Student: What is the target, and where does the binder sit?

Tutor: It is BioD, the ATP-dependent dethiobiotin synthetase of Enterobacterales. An antibody Fv is modelled against a patch of its loops and helices. All structures and binding effects here are computed predictions, not measurements.

Student: Here is the target: MKNCWFITGTDTDAGKTVATCGLLQAAAQRGWRAAGYKPVASGAEMTAEGLRNRDGLLLQRYSLSGLHYAEINPLTFAEATSPHIVSQAENRPVTAQAMSAGLQHLKTKADWIAVEGAGGWFTPLGEGFLYPEWVIREQLPVILVVGMKLGCINHALLTAEAIQASGQVLAAG

And the starting antibody: VH: QVQLVQSGAEVKKPGSSVKVSCKASGYSISADYMHWVRQAPGQGLEWIGYIDLEHGKLEYNQNFKDKATITADESTNTAYMELSSLRSEDTAFYFCARQELALQYWGQGTTVTVSS VL: DIQLTQSPSSLSASVGDRVTMSCKSSQSLSYEDSDVQYLAWYQQKPGKAPKLLIYWNSVLESGVPSRFSGSGSGTDFTLTISSLQPEDIATYYCHQYLDGHTFGGGTKLEIK

Co-folded model of the target and the binder:
């Protein structure tokens, strides 16, 4: 798979989902079979169709047709807190293996994938497991979304340096 | 909370037909794939087919495409499987099962008995 | 058509034992050069519906005890119970969903 990107932000409120949906729409307009992937999501609500995260629903909406929600967001949690806290509280551990298996599954259906992170670059997913560790394992180029609020330039610079120090390609800031 | 509740046991004569229902609660039957699986007494599991209402897809095991008809009614949140031209070999438990990534949720099963 | 062969057909073991059972596929259960394996494992107790244990070969379903694990790739797959418990008495089925859907013949697990 040549076109697989990780979308991270300076923090939770940085507008990652709007940016990801825009990228999916642009990729589709250029003829790509584009899909969004949000491997881990918290703050989901119970609906008639099951537990759903708003960002996951938007990614599904802007993805190629024929994908079910669980293919977009396999690890979904109700409480609006960090993934490592909610997954531990619900005794449903987040694993790199589950995240990678879901990504590999989407690669069989799409040729352009935008992977949306949770929170900022260093978001904890479990005991001793940070989101960047998975991104590095998958060798994903990173797009950093900057939220427009007090201190955003400082957050962007710190986050950009951390991404580059990890050896990942920072494709856009 | 997520439940699949199937219709009750059926006793049928050879040559007749039967329609088994599977009512979903706690989620919409259009959200994912709904499968049907049979199990003859003392035997293993055999896949019959699925319906994907969201994407307008219907697939059958080749062994069942002239035997089974899978339908669904979104307004009642119920899936159906009809078996035609029943024979004694069709005596089995029939399960509905919802696929999210694999078959995560199963109905309790419906016994269909075909005897003279 | 993809065929699945499970072995052994029946297995006896003691509480606390490490138990393994095999599922062999007539063709690879990965799609092209993807690492994901389209194999699942189910537990079925007498008179009950099957219960999903493992999907994509190695991902544990929510609420399933960590003593269950799946391994293997391509055509050869193994379900392992690291320390057998009395409630694990059941028949275990593998299921492929790469191309159509096929179940193995099952492995019946009993306690000695």
């Amino acid at each position: 798979m040549k076109n697989c990107w990780f979308i991270t932000g300076t923090d939770t409120d940085a507008g990652k989902t709007v940016a990801t949906c825009g990228l999916l729409q642009a990729a589709a307009q250029r003829g790509w079979r584009a899909a969004g992937y949000k491997p881990v999501a918290s703050g989901a609500e119970m609906t008639a169709e099951g537990l759903r995260n708003r960002d996951g629903l938007l990614l599904q909406r802007y993805s190629l047709s024929g994908l079910h929600y669980a293919e977009i967001n396999p690890l979904t949690f109700a409480e609006a807190t960090s993934p490592h806290i909610v997954s531990q509280a619900e005794n449903r551990p987040v694993t790199a293996q589950a995240m990678s298996a879901g990504l590999q599954h989407l690669k069989t259906k799409a040729d352009w994938i935008a992977v949306e992170g949770a929170g900022g670059w260093f978001t904890p997913l479990g005991e001793g497991f940070l989101y960047p560790e998975w991104v590095i394992r998958e060798q994903l180029p990173v797009i950093l979304v900057v939220g427009m609020k007090l201190g955003c330039i400082n957050h962007a610079l710190l986050t950009a340096e951390a991404i580059q120090a990890s050896g990942q390609v920072l494709a856009a800031g | 909370q997520v439940q699949l509740v199937q219709s009750g046991a059926e006793v049928k004569k050879p040559g007749s037909s039967v329609k088994v229902s599977c009512k979903a609660s706690g989620y919409s039957i259009s959200a994912d794939y709904m499968h049907w699986v049979r199990q003859a007494p003392g035997q293993g599991l055999e896949w019959i087919g699925y319906i994907d209402l969201e994407h307008g897809k219907l697939e059958y095991n080749q062994n069942f495409k002239d035997k089974a008809t899978i339908t669904a009614d979104e307004s009642t949140n119920t899936a159906y499987m009809e078996l035609s031209s029943l024979r004694s070999e069709d005596t089995a438990f029939y399960f509905c099962a919802r696929q999210e990534l694999a078959l995560q949720y199963w109905g309790q099963g419906t016994t269909v008995t075909v005897s003279s | 058509d993809i065929q699945l062969t499970q072995s052994p057909s029946s297995l006896s073991a003691s509480v606390g034992d490490r138990v393994t059972m095999s599922c062999k596929s007539s063709q690879s259960l990965s799609y092209e050069d993807s690492d994901v394996q389209y194999l699942a494992w189910y537990q079925q107790k007498p008179g009950k519906a099957p219960k999903l244990l493992i999907y994509w070969n190695s991902v544990l379903e929510s609420g399933v005890p960590s003593r269950f694990s799946g391994s293997g790739s391509g055509t050869d797959f193994t379900l392992t119970i690291s320390s057998l418990q009395p409630e694990d008495i059941a028949t275990y089925y593998c299921h492929q969903y790469l191309d159509g859907h096929t179940f193995g013949g099952g492995t019946k697990l009993e306690i000695k």

How do they meet?

Tutor: Numbering sequentially along each chain, the heavy chain covers target A48, E49 and the stretch around H68. The light chain lies along the target helix from Q97 to T108. Each mutant is built on and compared with the baseline, the best design so far.

Student: Does heavy-chain H to T at position 55, with light-chain W to T at position 56, improve or worsen binding?

Tutor: It greatly worsens predicted binding. The histidine rests against target G66, L67 and H68, the tryptophan against target A101, G102 and H105. With two threonines, no reliable pose emerges, perhaps because they cover too little surface.

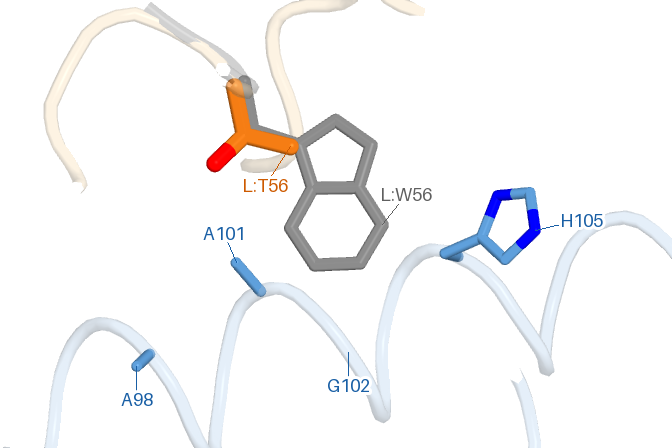
Light-chain W to T at position 56, old side chain gray and new orange, with target A101, G102 and H105 in blue. Dashes in these pictures mark polar contacts in a single prediction; the text goes by what most predictions agree on, which may be fewer bonds.

Student: What does heavy-chain H to S at position 55, with light-chain S to Y at position 58, do?

Tutor: It weakens modelled binding. The swaps remove the ring beside target H68 and the serine that hydrogen-bonds to target Q97. The mutant's placement is uncertain, and either could be responsible.

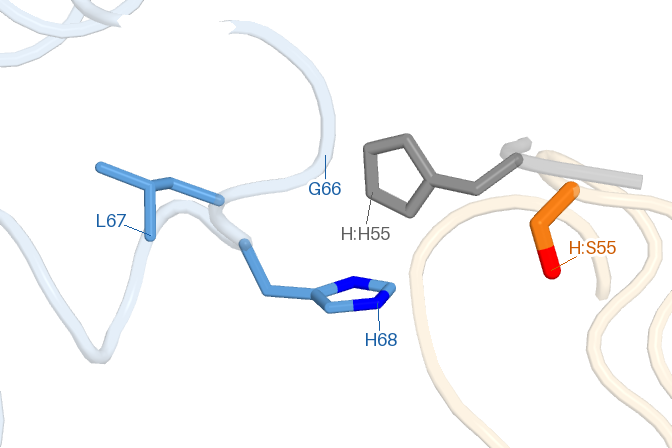
Heavy-chain H to S at position 55, beside target G66, L67 and H68.

Student: How does heavy-chain D to Q at position 52 affect affinity?

Tutor: Predicted affinity decreases. The aspartate hydrogen-bonds to target H68. Longer, neutral glutamine may suit that bond poorly, though there is no dependable pose to check.

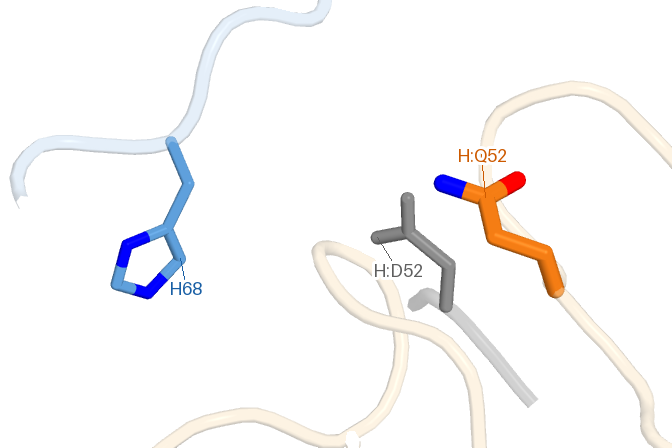
Heavy-chain D to Q at position 52, beside target H68.

Student: Better, worse or tie: heavy-chain E to M at position 100, with light-chain S to D at position 58?

Tutor: A predicted tie. Methionine leans on target A70, which glutamate only grazes, and aspartate engages target Q97 more fully than serine. The added contacts bring no evident benefit, so neither swap is kept.

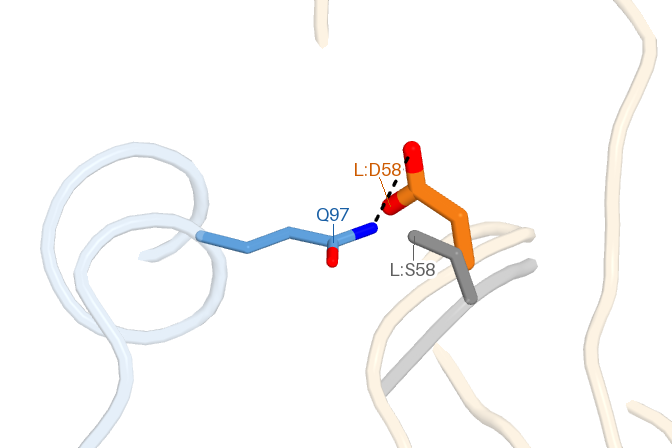
Light-chain S to D at position 58, beside target Q97.

Student: How would you rate heavy-chain D to P at position 32, with light-chain Y to D at position 31?

Tutor: Strongly negative for computed affinity. The original aspartate hydrogen-bonds to target H68, and the tyrosine lies against target T108. The mutant finds no clear pose; proline may distort its loop, or the missing ring may matter.

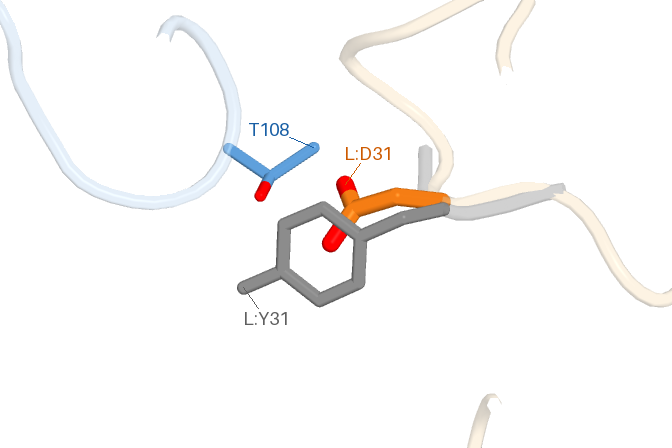
Light-chain Y to D at position 31, beside target T108.

Student: Would heavy-chain A to V at position 31, with light-chain S to R at position 58, bind any differently?

Tutor: Yes, more strongly in the prediction, and both swaps enter the baseline. Valine keeps alanine's contact with target E49 but loses its backbone hydrogen bond to target H68. Arginine trades serine's hydrogen bond to target Q97 for packing. Extra bulk may help at either position.

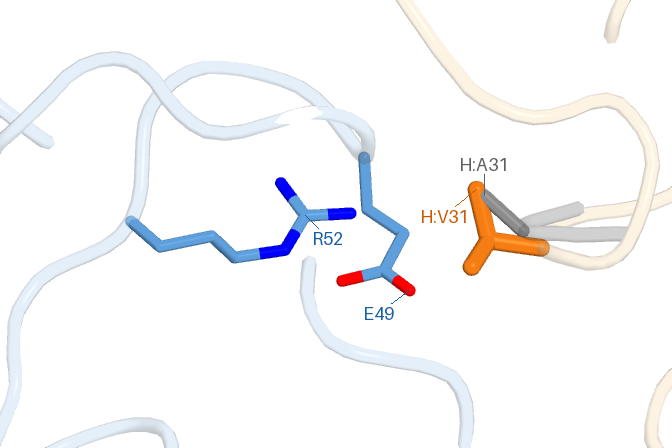
Heavy-chain A to V at position 31, beside target E49 and R52.

Student: Does heavy-chain D to Q at position 32, with light-chain W to M at position 56, help or hurt?

Tutor: It hurts predicted binding badly. In the baseline, aspartate touches target H68 and tryptophan covers the target helix. Flexible methionine may be a poor substitute for a flat ring, but the pose is unresolved and glutamine could share the blame.

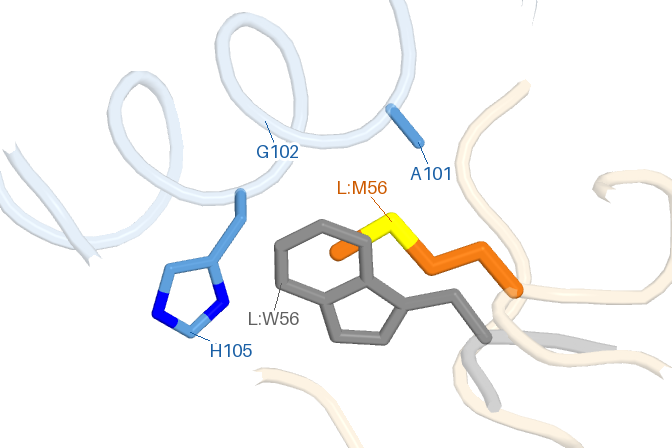
Light-chain W to M at position 56, beside target A101, G102 and H105.

Student: What happens with heavy-chain E to D at position 54 and light-chain Y to Q at position 31?

Tutor: Modelled binding weakens sharply, leaving no trustworthy pose. The glutamate only brushes target Q60 and H68, whereas the tyrosine rests on target T108, so I suspect the lost ring without being able to isolate it.

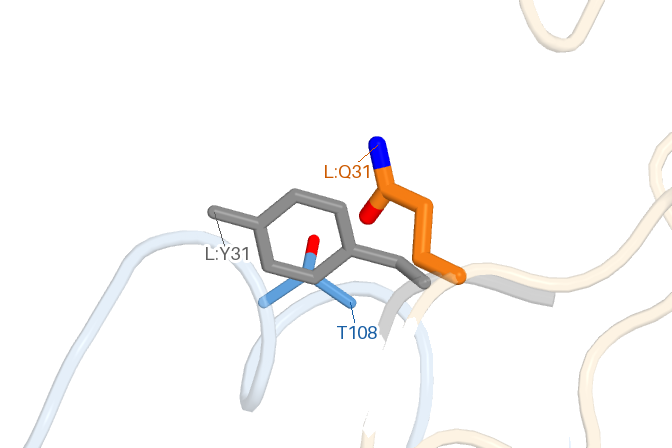
Light-chain Y to Q at position 31, beside target T108.

Student: Evaluate heavy-chain R to S at position 98, with light-chain Y to L at position 31.

Tutor: Expected affinity falls. Serine removes a positive charge near target R52 but makes no steady contact itself. The antibody also sits differently, with leucine on target G22 and L23 instead of T108, so relief of the repulsion cannot be judged separately.

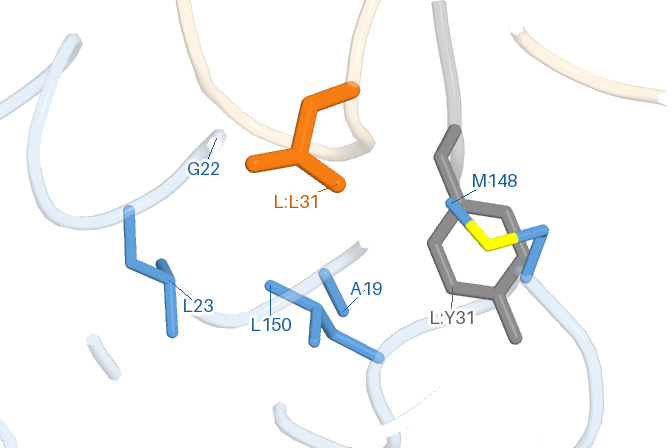
Light-chain Y to L at position 31, the old binder overlaid on the new pose, beside target G22 and L23.

Student: How would you tag light-chain S to L at position 62?

Tutor: Worse, by prediction. Serine both touches and hydrogen-bonds to target R92; leucine only touches it. Heavy-chain Y27 also loses its packing against target E49. Either loss may contribute.

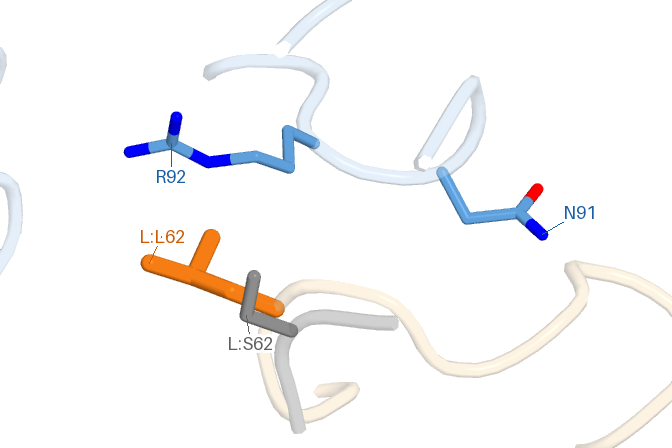
Light-chain S to L at position 62, beside target N91 and R92.

Student: Is heavy-chain H to Y at position 55 positive, negative or null?

Tutor: Strongly positive for predicted affinity, making this the baseline. Histidine contacts target G66 and H68, hydrogen-bonding to the G66 backbone. Tyrosine spans those and target L67, bonding to the L67 backbone instead, so the larger ring plausibly fits this loop better. Elsewhere, heavy-chain E54 gains a hydrogen bond to target Q60 and contact with H68, and light-chain S34 bonds to the target Q104 backbone. Heavy-chain Y27 loosens from target E49, and light-chain S62 loses its bond to target R92.

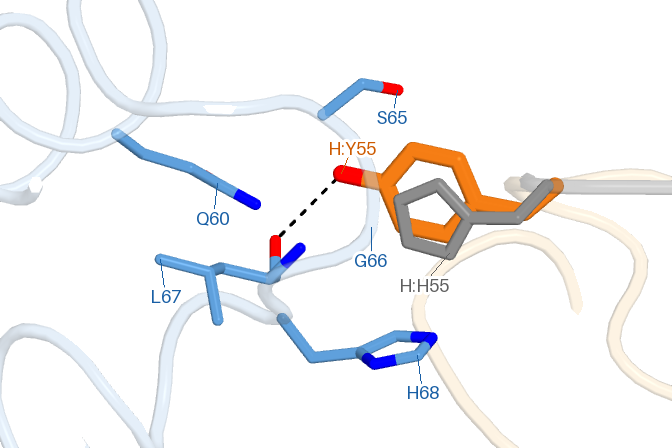
Heavy-chain H to Y at position 55, beside target G66, L67 and H68.

Student: Would heavy-chain S to A at position 28, with heavy-chain L to A at position 101, change binding?

Tutor: Yes, it is predicted to be far weaker, with no settled pose. Serine touches target E49 and bonds to target A48 through its backbone, which alanine could also do. Losing leucine's coverage of target A70 and E71 seems the likelier cause.

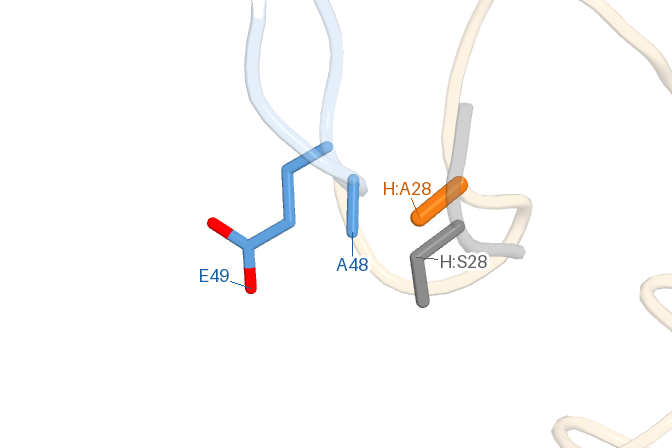
Heavy-chain S to A at position 28, beside target A48 and E49.

Student: Does heavy-chain S to M at position 28 improve or worsen things?

Tutor: Neither; it looks neutral in the model and is not kept. The backbone bond to target A48 and contact with E49 persist, with added packing against A48. The side chain seems secondary here.

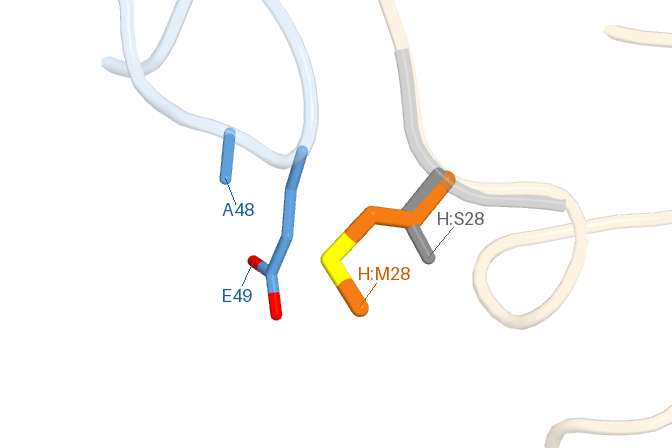
Heavy-chain S to M at position 28, beside target A48 and E49.

Student: What does heavy-chain Y to L at position 55, with light-chain W to L at position 56, do?

Tutor: It greatly weakens computed binding. The rings over target G66 to H68 and target A101, G102 and H105 are gone, and no convincing pose remains. Hydrophobicity alone appears insufficient in at least one spot.

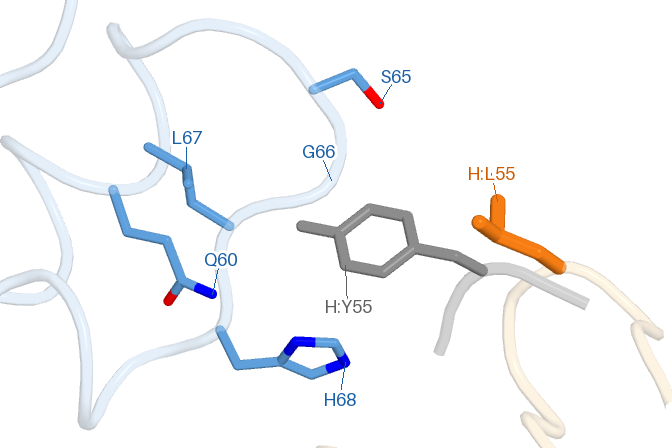
Heavy-chain Y to L at position 55, overlaid on the baseline pose beside target G66, L67 and H68.

Student: Assess light-chain Y to N at position 31, with light-chain Y to F at position 38.

Tutor: Predicted affinity drops steeply. Asparagine still reaches target T108, though with a smaller side chain. Phenylalanine lies against target H105 and T108 but lacks the hydroxyl for tyrosine's hydrogen bonds to them. Either swap could be costly.

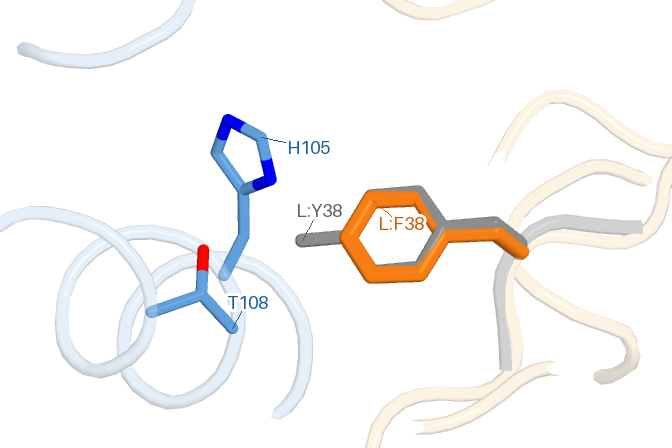
Light-chain Y to F at position 38, beside target H105 and T108.

Student: Better, worse or tie: heavy-chain Y to T at position 27, with light-chain W to F at position 56?

Tutor: Better in the prediction, and both join the baseline. Threonine hydrogen-bonds to the target E49 backbone, where tyrosine merely skims the loop. Phenylalanine gives up target G102 but keeps a ring on A101 and H105. Heavy-chain R98 no longer crowds the like-charged target R52, although heavy-chain E54 loses target H68 and light-chain S34 its bond to target Q104. Neither swap can be credited alone.

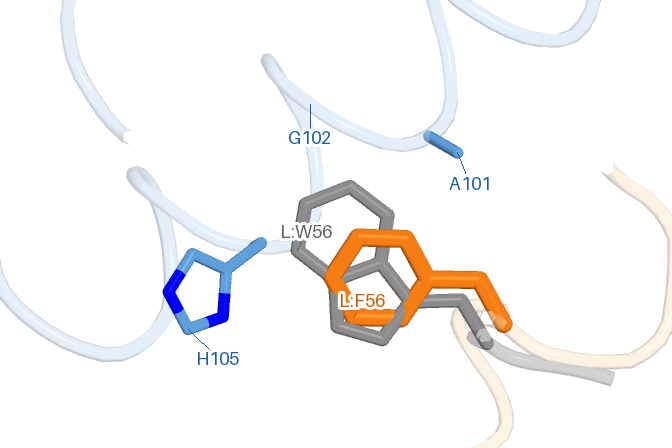
Light-chain W to F at position 56, beside target A101, G102 and H105.

Student: Rate heavy-chain Y to D at position 55, with heavy-chain L to H at position 101.

Tutor: Strongly negative for expected affinity. Tyrosine's packing around target L67 and leucine's on target A70 and E71 may be hard for more polar residues to reproduce. The mutant cannot be placed reliably.

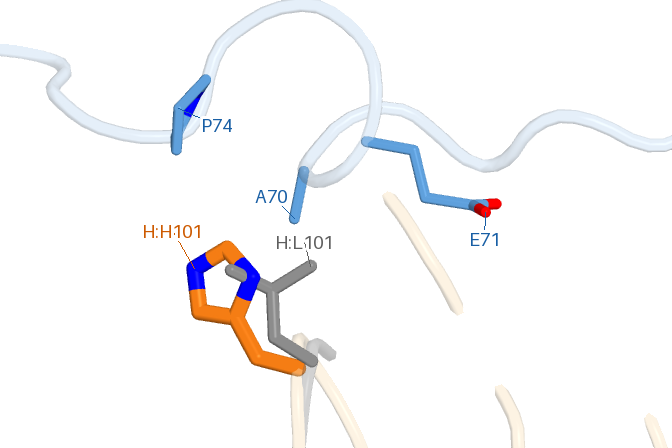
Heavy-chain L to H at position 101, overlaid on the baseline pose beside target A70, E71 and P74.

Student: Which design comes out best?

Tutor: The one carrying heavy-chain T27, V31 and Y55 with light-chain F56 and R58. Its interface is confidently modelled, and its predicted binding is far better than the start's.

Its sequence is: VH: QVQLVQSGAEVKKPGSSVKVSCKASGTSISVDYMHWVRQAPGQGLEWIGYIDLEYGKLEYNQNFKDKATITADESTNTAYMELSSLRSEDTAFYFCARQELALQYWGQGTTVTVSS VL: DIQLTQSPSSLSASVGDRVTMSCKSSQSLSYEDSDVQYLAWYQQKPGKAPKLLIYFNRVLESGVPSRFSGSGSGTDFTLTISSLQPEDIATYYCHQYLDGHTFGGGTKLEIK

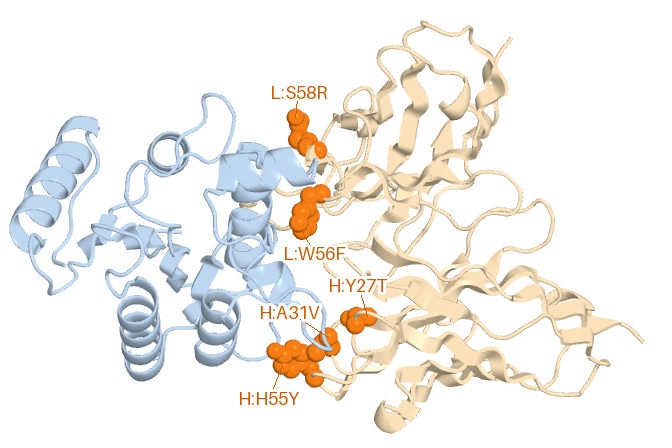
The final complex, target pale blue and binder pale orange, with changed side chains as orange spheres.

Student: So what does this target want?

Tutor: The predictions most clearly favor heavy-chain Y55 across the target loop from G66 to H68, with short, acidic heavy-chain D52 bonding to H68. Light-chain position 62 does better with serine than leucine, while heavy-chain position 28 tolerates methionine and keeps its backbone bond.

Paired swaps give less certain lessons. They favor aromatics along the target helix: light-chain F56 on A101 and H105, light-chain Y38 bonding to H105, and light-chain Y31 on T108. They also favor hydrophobic heavy-chain L101 on target A70 and E71, compact heavy-chain T27 and V31 at target E49, and long light-chain R58 on target Q97. They argue against trading those rings for non-aromatic side chains, replacing heavy-chain D32, or making heavy-chain L101 small or polar.